# Nanobody mutations at the surface of a bacterial Big-1 domain protein

## The target and its site

The target is a bacterial Big-1 domain-containing protein, possibly represented here by a single domain. The binder is a 116-residue nanobody, numbered sequentially rather than by an antibody scheme.

Target sequence: MVTVQVRWKGSNQPVKGSRVALGFDGLDRGVTSPQYTDSNGEARFSGSGTGEVYVDGTTRYTGRLDGRIVVYIPGP

Starting nanobody: EVQLVESGGGLVQAGGSLRLSCAASGSISNIIYFGWYRQAPGKQRVVVASISESGKADYSNSVKGRFTISRDNAKNTVYLQMNSLKPEDTAVYYCWLIDSYFRSYWGQGTQVTVSS

The two are predicted to dock like this:
Amino acid sequence: MVTVQVRWKGSNQPVKGSRVALGFDGLDRGVTSPQYTDSNGEARFSGSGTGEVYVDGTTRYTGRLDGRIVVYIPGP
Amino acid sequence: EVQLVESGGGLVQAGGSLRLSCAASGSISNIIYFGWYRQAPGKQRVVVASISESGKADYSNSVKGRFTISRDNAKNTVYLQMNSLKPEDTAVYYCWLIDSYFRSYWGQGTQVTVSS
């Protein structure tokens, strides 16, 4: 299970409605369907591994994809 | 829409080299993955190599050490350098990509024939 929380870098507040997806490393490139963050800025995915977190099409994290990951986007 | 155009296929003697290119054009969102698949006569289409936006490449065991995938993000182009080619590498090679909306696109394929 992977939980991604998106926060504004400036305010440190959760971001609702961001489009989040995971891209897992590997030859076949396992990619999740996009999920939109909830009122707590969270999106949840099954699976685990290594790879990237994409927020609105931009890579915001690279590394282990397991458990809880907090990412920041520029703004307010 | 997105269009994928492969080039660089052809006939080559065993032990030789080829470089495949695939350019993506059209209304392109950011491309998160590129890949090369191949389909030999009478076989299923299988993945050969793939590369992430950050440049992390992965290869099937049958081509590891002989093939190199690379990408030029400014040109939305992926390459496959194929060295030490063997007759068993004979196949139609397909370019593949996934964009930032997780839509898949396939090229029309380019024939690679490796003679003994």

The target site combines strand residues, including Arg19, Glu52, Tyr54 and Thr59, with loop residues, including Asp25 to Arg29, Val31, Pro34 and Gly57. All structures and binding effects described here come from computation, not experiment. Each variant mutates the parent, meaning the best nanobody up to that point.

## CDR2 and its neighboring loops

I51F/F102Y places an aromatic ring in CDR2 and adds a hydroxyl in CDR3. The starting nanobody has no reliable placement on the target, so neither original residue has assignable contacts. The pair is predicted to render the binder less potent and is not kept. The variant's placement is equally uncertain, leaving the difference tentative and unexplained.

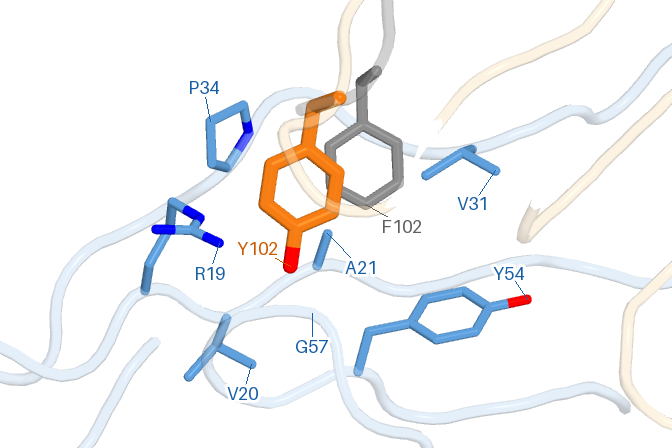
F102Y near target Ala21, Val31 and Pro34, with the old side chain in gray, the new one in orange and target residues in blue. Only one of the repeated predictions is pictured each time, with dashes for its possible hydrogen bonds; the discussion ignores those that don't recur across predictions.

E53Q replaces a CDR2 carboxylate, also without assignable contacts, with an amide. The mutation greatly strengthens predicted binding and gives the new parent. The complex now has a defined pose, with binder Gln53 hydrogen bonding to target Thr59 and to the backbone at Gly57 and Thr59. An amide can donate hydrogen bonds where a carboxylate cannot, and removing the charge may also ease repulsion from target Glu52.

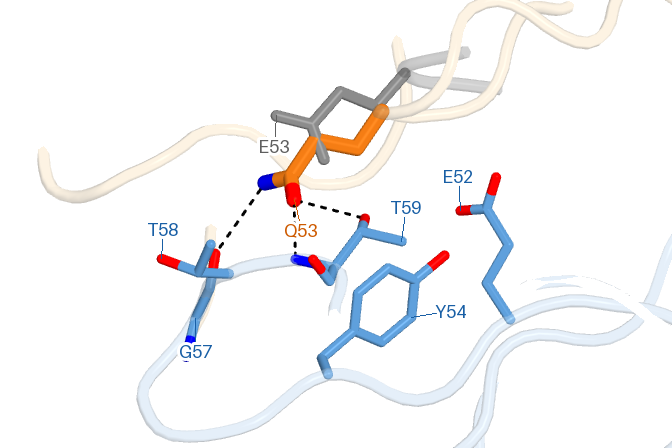
E53Q beside target Gly57, Thr58 and Thr59.

S54L alters a CDR2 serine that hydrogen bonds to target Glu52 through its side chain and backbone. Against the parent, the computed outcome is negative for binding. The leucine rests against target Thr59 but forms no bond to Glu52, and binder Ser52 loses its own bond to that glutamate. The larger side chain probably pushes the loop out of position.

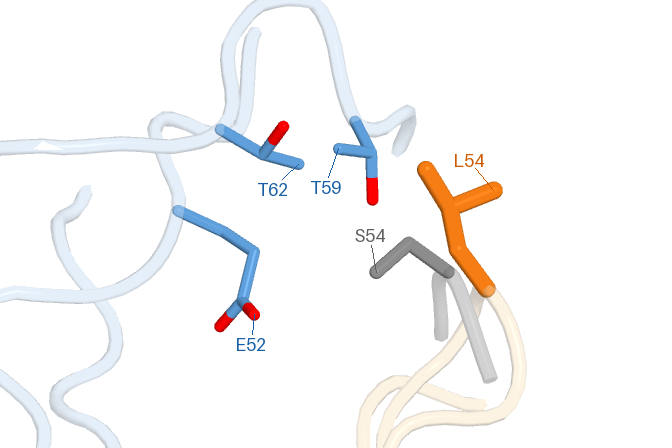
S54L with target Glu52, Thr59 and Thr62.

I32W/S52D changes a CDR1 isoleucine that lies against target Tyr54 and a CDR2 serine that hydrogen bonds to target Glu52. Applied to the parent, the pair strongly disfavors modelled binding, and no dependable pose remains. Crowding by the tryptophan and repulsion between the aspartate and target Glu52 are both plausible, but their effects cannot be separated.

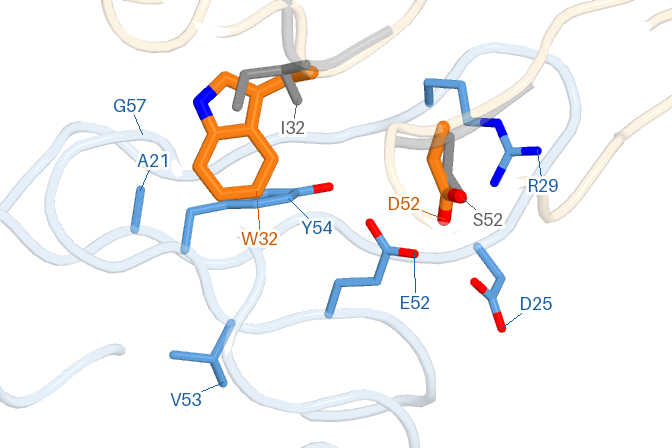
I32W/S52D overlaid on the parent's pose, near target Arg29, Glu52 and Tyr54.

D58T removes a CDR2 aspartate that forms a salt bridge with target Arg29 and touches Gly26 and Leu27. With threonine in place, predicted binding is weaker than for the parent. The packing survives, but the salt bridge is lost, as is the backbone bond from binder Ser54 to target Glu52. The negative charge appears to be what the threonine cannot replace.

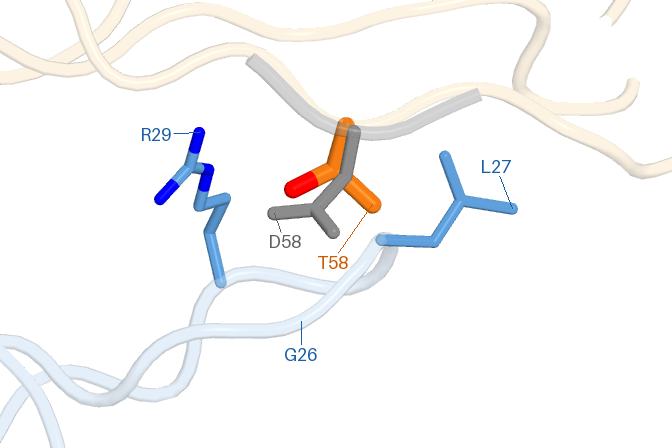
D58T beside target Gly26, Leu27 and Arg29.

## Contacts around target Arg19, Arg29 and Glu52

Q53Y/S100Y replaces the glutamine bonded to target Gly57 and Thr59, together with a CDR3 serine that touches target Gly57 and bonds through its backbone to Arg19. The pair is expected to render the binder far less potent. The model no longer settles on a pose. Losing the glutamine's hydrogen bonds is a likely contributor, although either ring could be too large for its position.

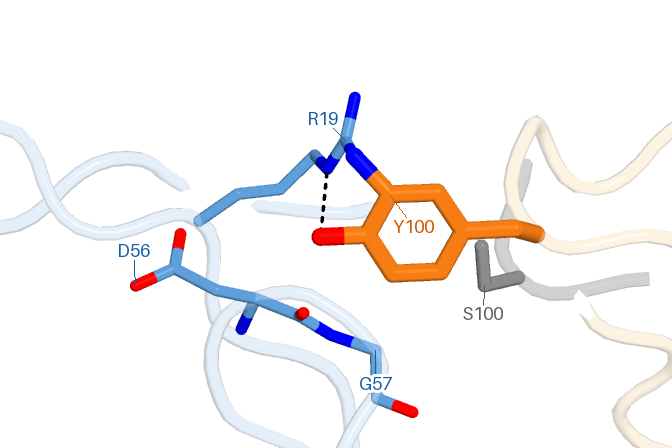
S100Y near target Arg19, Asp56 and Gly57.

S100F changes only that CDR3 serine, next to target Arg19 and Gly57. This aromatic substitution weakens predicted binding. The phenylalanine keeps the backbone bond and lies across target Arg19, Asp56 and Gly57. Broader contact thus brings no benefit, perhaps because a nonpolar ring shields charged groups from water without supplying hydrogen bonds.

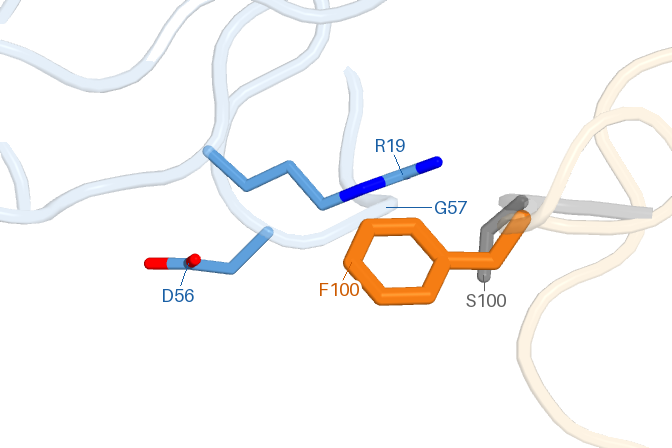
S100F with target Arg19, Asp56 and Gly57.

I51E puts a charge in place of a CDR2 isoleucine that only grazes target Arg29. The computed outcome is strongly negative relative to the parent. The glutamate finds no lasting target partner. Binder Ser50 loses its backbone bond and packing with target Arg29, while binder Ile98 gains contact with target Val31. Position 51 typically faces the nanobody core, so a charge there may distort CDR2.

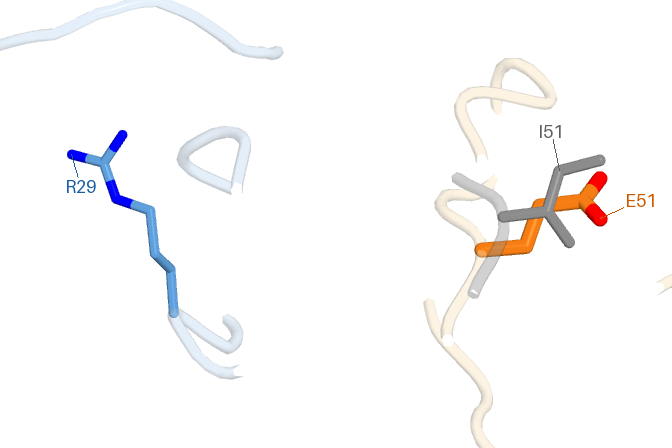
I51E near target Arg29.

S100N exchanges the serine beside target Arg19 and Gly57 for another small polar residue. Applied to the parent, it is binding-neutral in the model, and serine stays. The asparagine retains the backbone bond to target Arg19 but not the contact with Gly57. That contact appears dispensable, and compact polar groups seem to suit this position better than a ring.

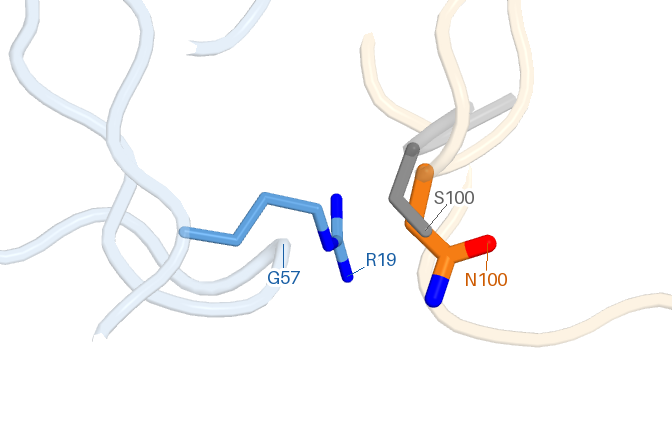
S100N with target Arg19 and Gly57.

S54G strips the side chain from the serine bonded to target Glu52. With glycine in place, binding is predicted to be weaker than for the parent. The backbone bond to target Glu52 remains, but the side-chain bond is gone, and binder Ser50 loses its backbone bond to target Arg29. Glycine may loosen the loop while leaving nothing to fit against the glutamate.

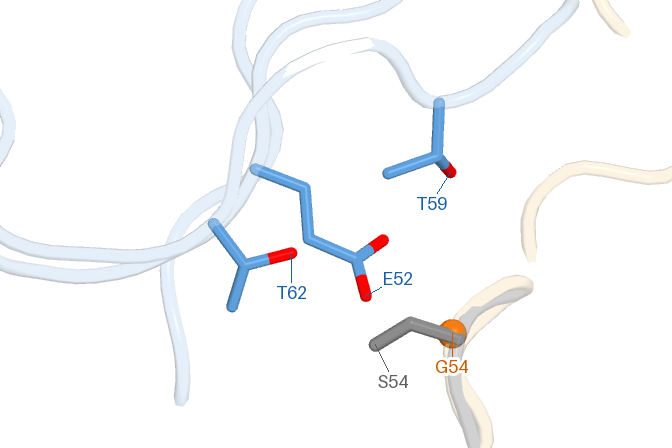
S54G near target Glu52, Thr59 and Thr62.

S50Y enlarges a CDR2 serine that packs and hydrogen bonds with target Arg29 and also bonds to the Leu27 backbone. It is predicted to render the binder much less potent. The tyrosine contacts target Leu27 and bonds to the backbone at Gly26 and Leu27, but no longer engages Arg29. Binder Tyr33, Lys56 and Asp58 also lose interactions with that arginine, suggesting that the ring displaces it.

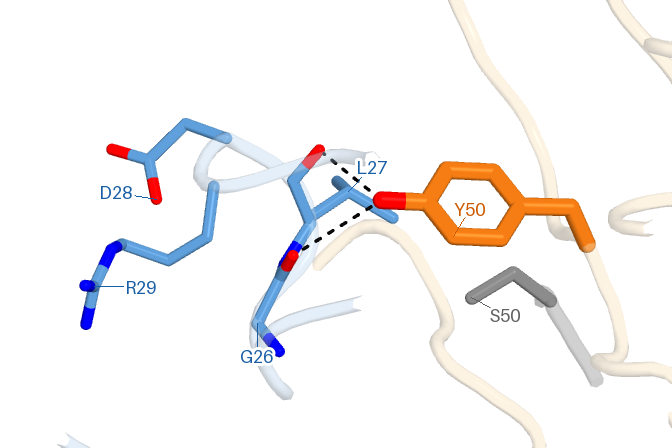
S50Y against the target loop from Gly26 to Arg29.

S54A removes only the hydroxyl of the serine bonded to target Glu52. This conservative mutation leaves predicted binding essentially as is, and the parent is retained. The alanine keeps the backbone bond and sits against the glutamate. Given the glycine and leucine results, a small side chain appears to matter more than the hydroxyl itself.

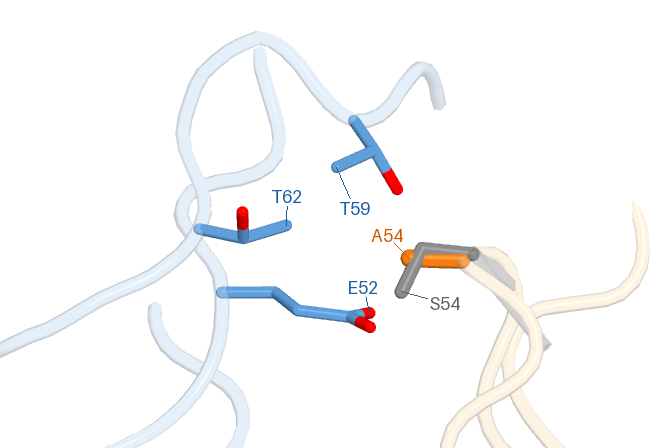
S54A with target Glu52, Thr59 and Thr62.

## The target's loop surface and adjoining strands

F102V shrinks a CDR3 phenylalanine that covers target Ala21, Val31 and Pro34. The computed outcome is positive for binding, and the variant becomes the parent. The valine keeps contact with target Val31 and Pro34. Binder Tyr101 gains a hydrogen bond to target Arg19, and binder Gln53 and Trp96 reach target Tyr54 and Arg29, respectively, although binder Ser54 loses its backbone bond to target Glu52. The smaller hydrophobic group probably lets neighboring residues settle closer.

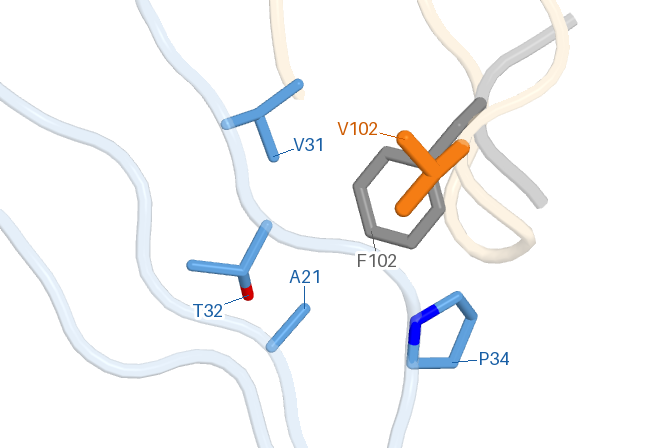
F102V near target Ala21, Val31 and Pro34.

S50T/D58V changes the serine bonded to target Leu27 and Arg29 and the aspartate paired with that arginine. Applied to the parent, the pair disfavors predicted binding. The threonine still engages target Arg29 but loses the Leu27 bond, while the valine touches target Gly26 and Leu27 without a salt bridge. Binder Tyr33, Gln53 and Trp96 also lose contacts. The missing charge is a plausible cause, in line with D58T, but is not isolated here.

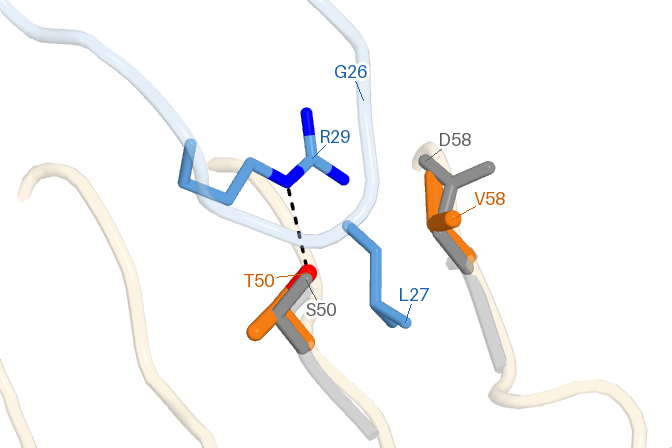
S50T/D58V beside target Gly26, Leu27 and Arg29.

I32L replaces the isoleucine against target Tyr54 with its isomer. With leucine in place, modelled binding is about the same, and isoleucine is kept. The leucine touches target Tyr54 and Gly57, while binder Tyr33, Ser50 and Gln53 each give up some contact. These changes may offset one another, and either aliphatic shape appears to fit.

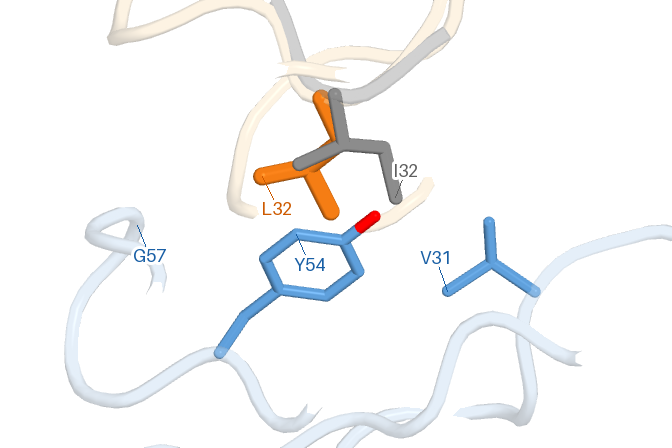
I32L with target Val31, Tyr54 and Gly57.

Y33V/S50T changes a CDR1 tyrosine that packs against target Gly23, Arg29 and Val31 and bonds to the backbone at Phe24 and Gly30, along with the serine bonded to target Leu27 and Arg29. The pair is predicted to render the binder more potent and is carried forward. Both new residues lie against target Arg29, and the threonine keeps the Leu27 bond but not the bond to the arginine. Binder Ile32 and Ile98 gain contact with target Gly57 and Val31, respectively, while binder Gln53 and Trp96 lose packing. A closer fit may outweigh the lost bonds, but neither mutation can be credited alone.

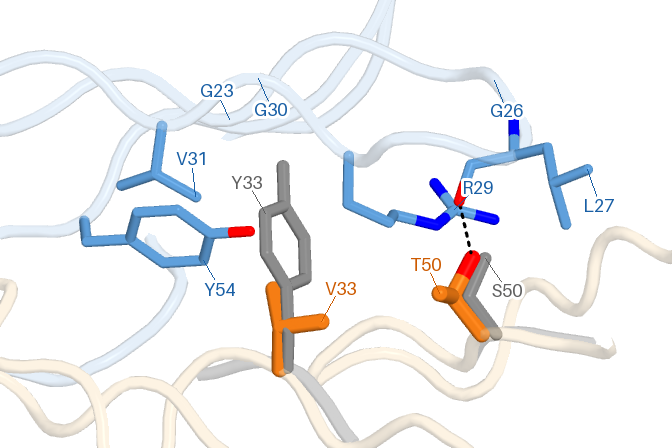
Y33V/S50T near target Leu27, Arg29 and Val31.

I32E/V33W alters the isoleucine against target Tyr54 and Gly57 and the valine against target Arg29. This CDR1 pair greatly weakens predicted binding, leaving no credible pose. A charge at a nonpolar contact, an oversized ring beside the arginine, or both could be responsible.

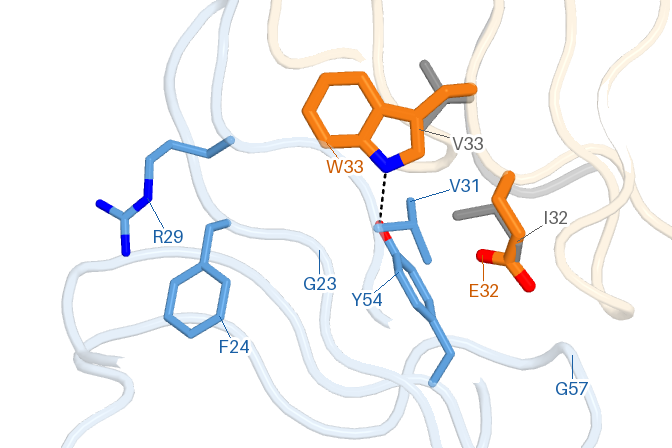
I32E/V33W near target Arg29, Val31 and Tyr54.

S54W places a large ring where the serine hydrogen bonds to target Glu52. Against the parent, the computed outcome is strongly negative for binding. The nanobody's position becomes uncertain, consistent with the limited room suggested by S54L.

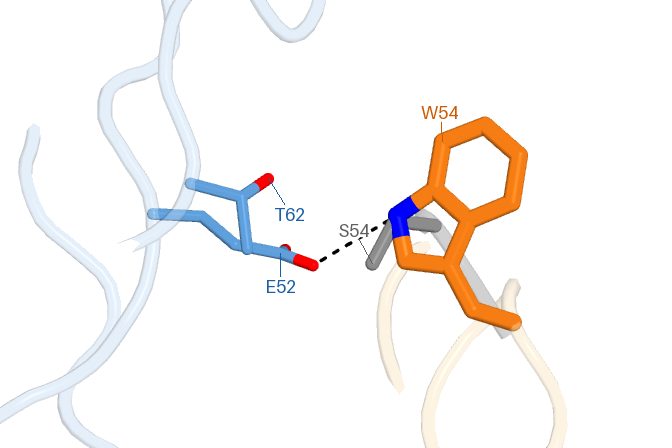
S54W near target Glu52 and Thr62.

## The complex

The best design carries Y33V/S50T/E53Q/F102V. It has a confidently modelled interface and far stronger predicted binding than the starting nanobody.

Final nanobody: EVQLVESGGGLVQAGGSLRLSCAASGSISNIIVFGWYRQAPGKQRVVVATISQSGKADYSNSVKGRFTISRDNAKNTVYLQMNSLKPEDTAVYYCWLIDSYVRSYWGQGTQVTVSS

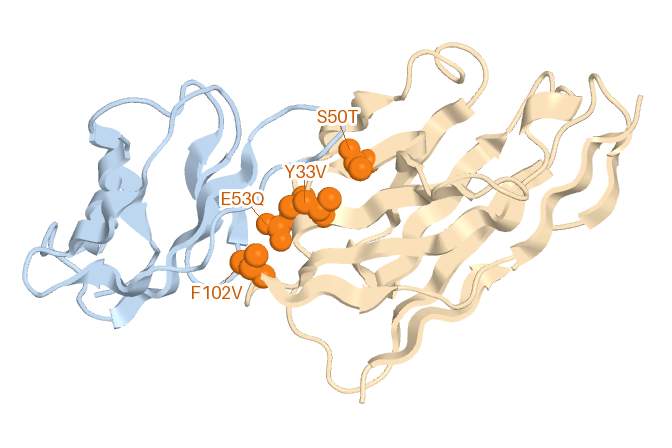
The final complex, with the target in pale blue, the binder in pale orange and the mutated side chains as orange spheres.

## What the target wants from a binder

The predictions favor a binder that surrounds target Arg29 with compact side chains and a complementary charge. Binder Val33, Thr50 and Ser52 pack against the arginine, while Asp58 forms the salt bridge. Binder Lys56 bonds to it through the backbone and pairs with target Asp25.

Near target Gly57 and Thr59, the models favor a neutral amide at binder position 53, the source of the largest predicted gain. Beside target Glu52, position 54 suits serine or alanine. Target Arg19 is met by binder Tyr101 and by position 100, where serine and asparagine perform alike. Moderate aliphatic groups suit the nonpolar contacts: isoleucine or leucine at 32 against target Tyr54, Ile98 against target Val31, and valine at 102 against target Val31 and Pro34.

The predictions argue against large side chains at binder positions 50, 54 and 100, glycine at 54, glutamate at 51 or 53, and loss of the charge at 58. Tryptophan at 32 or 33 and acids at 32 or 52 are also suspect, although they occur only in paired mutations. Overall, close fit and matched polarity count for more in these models than added bulk.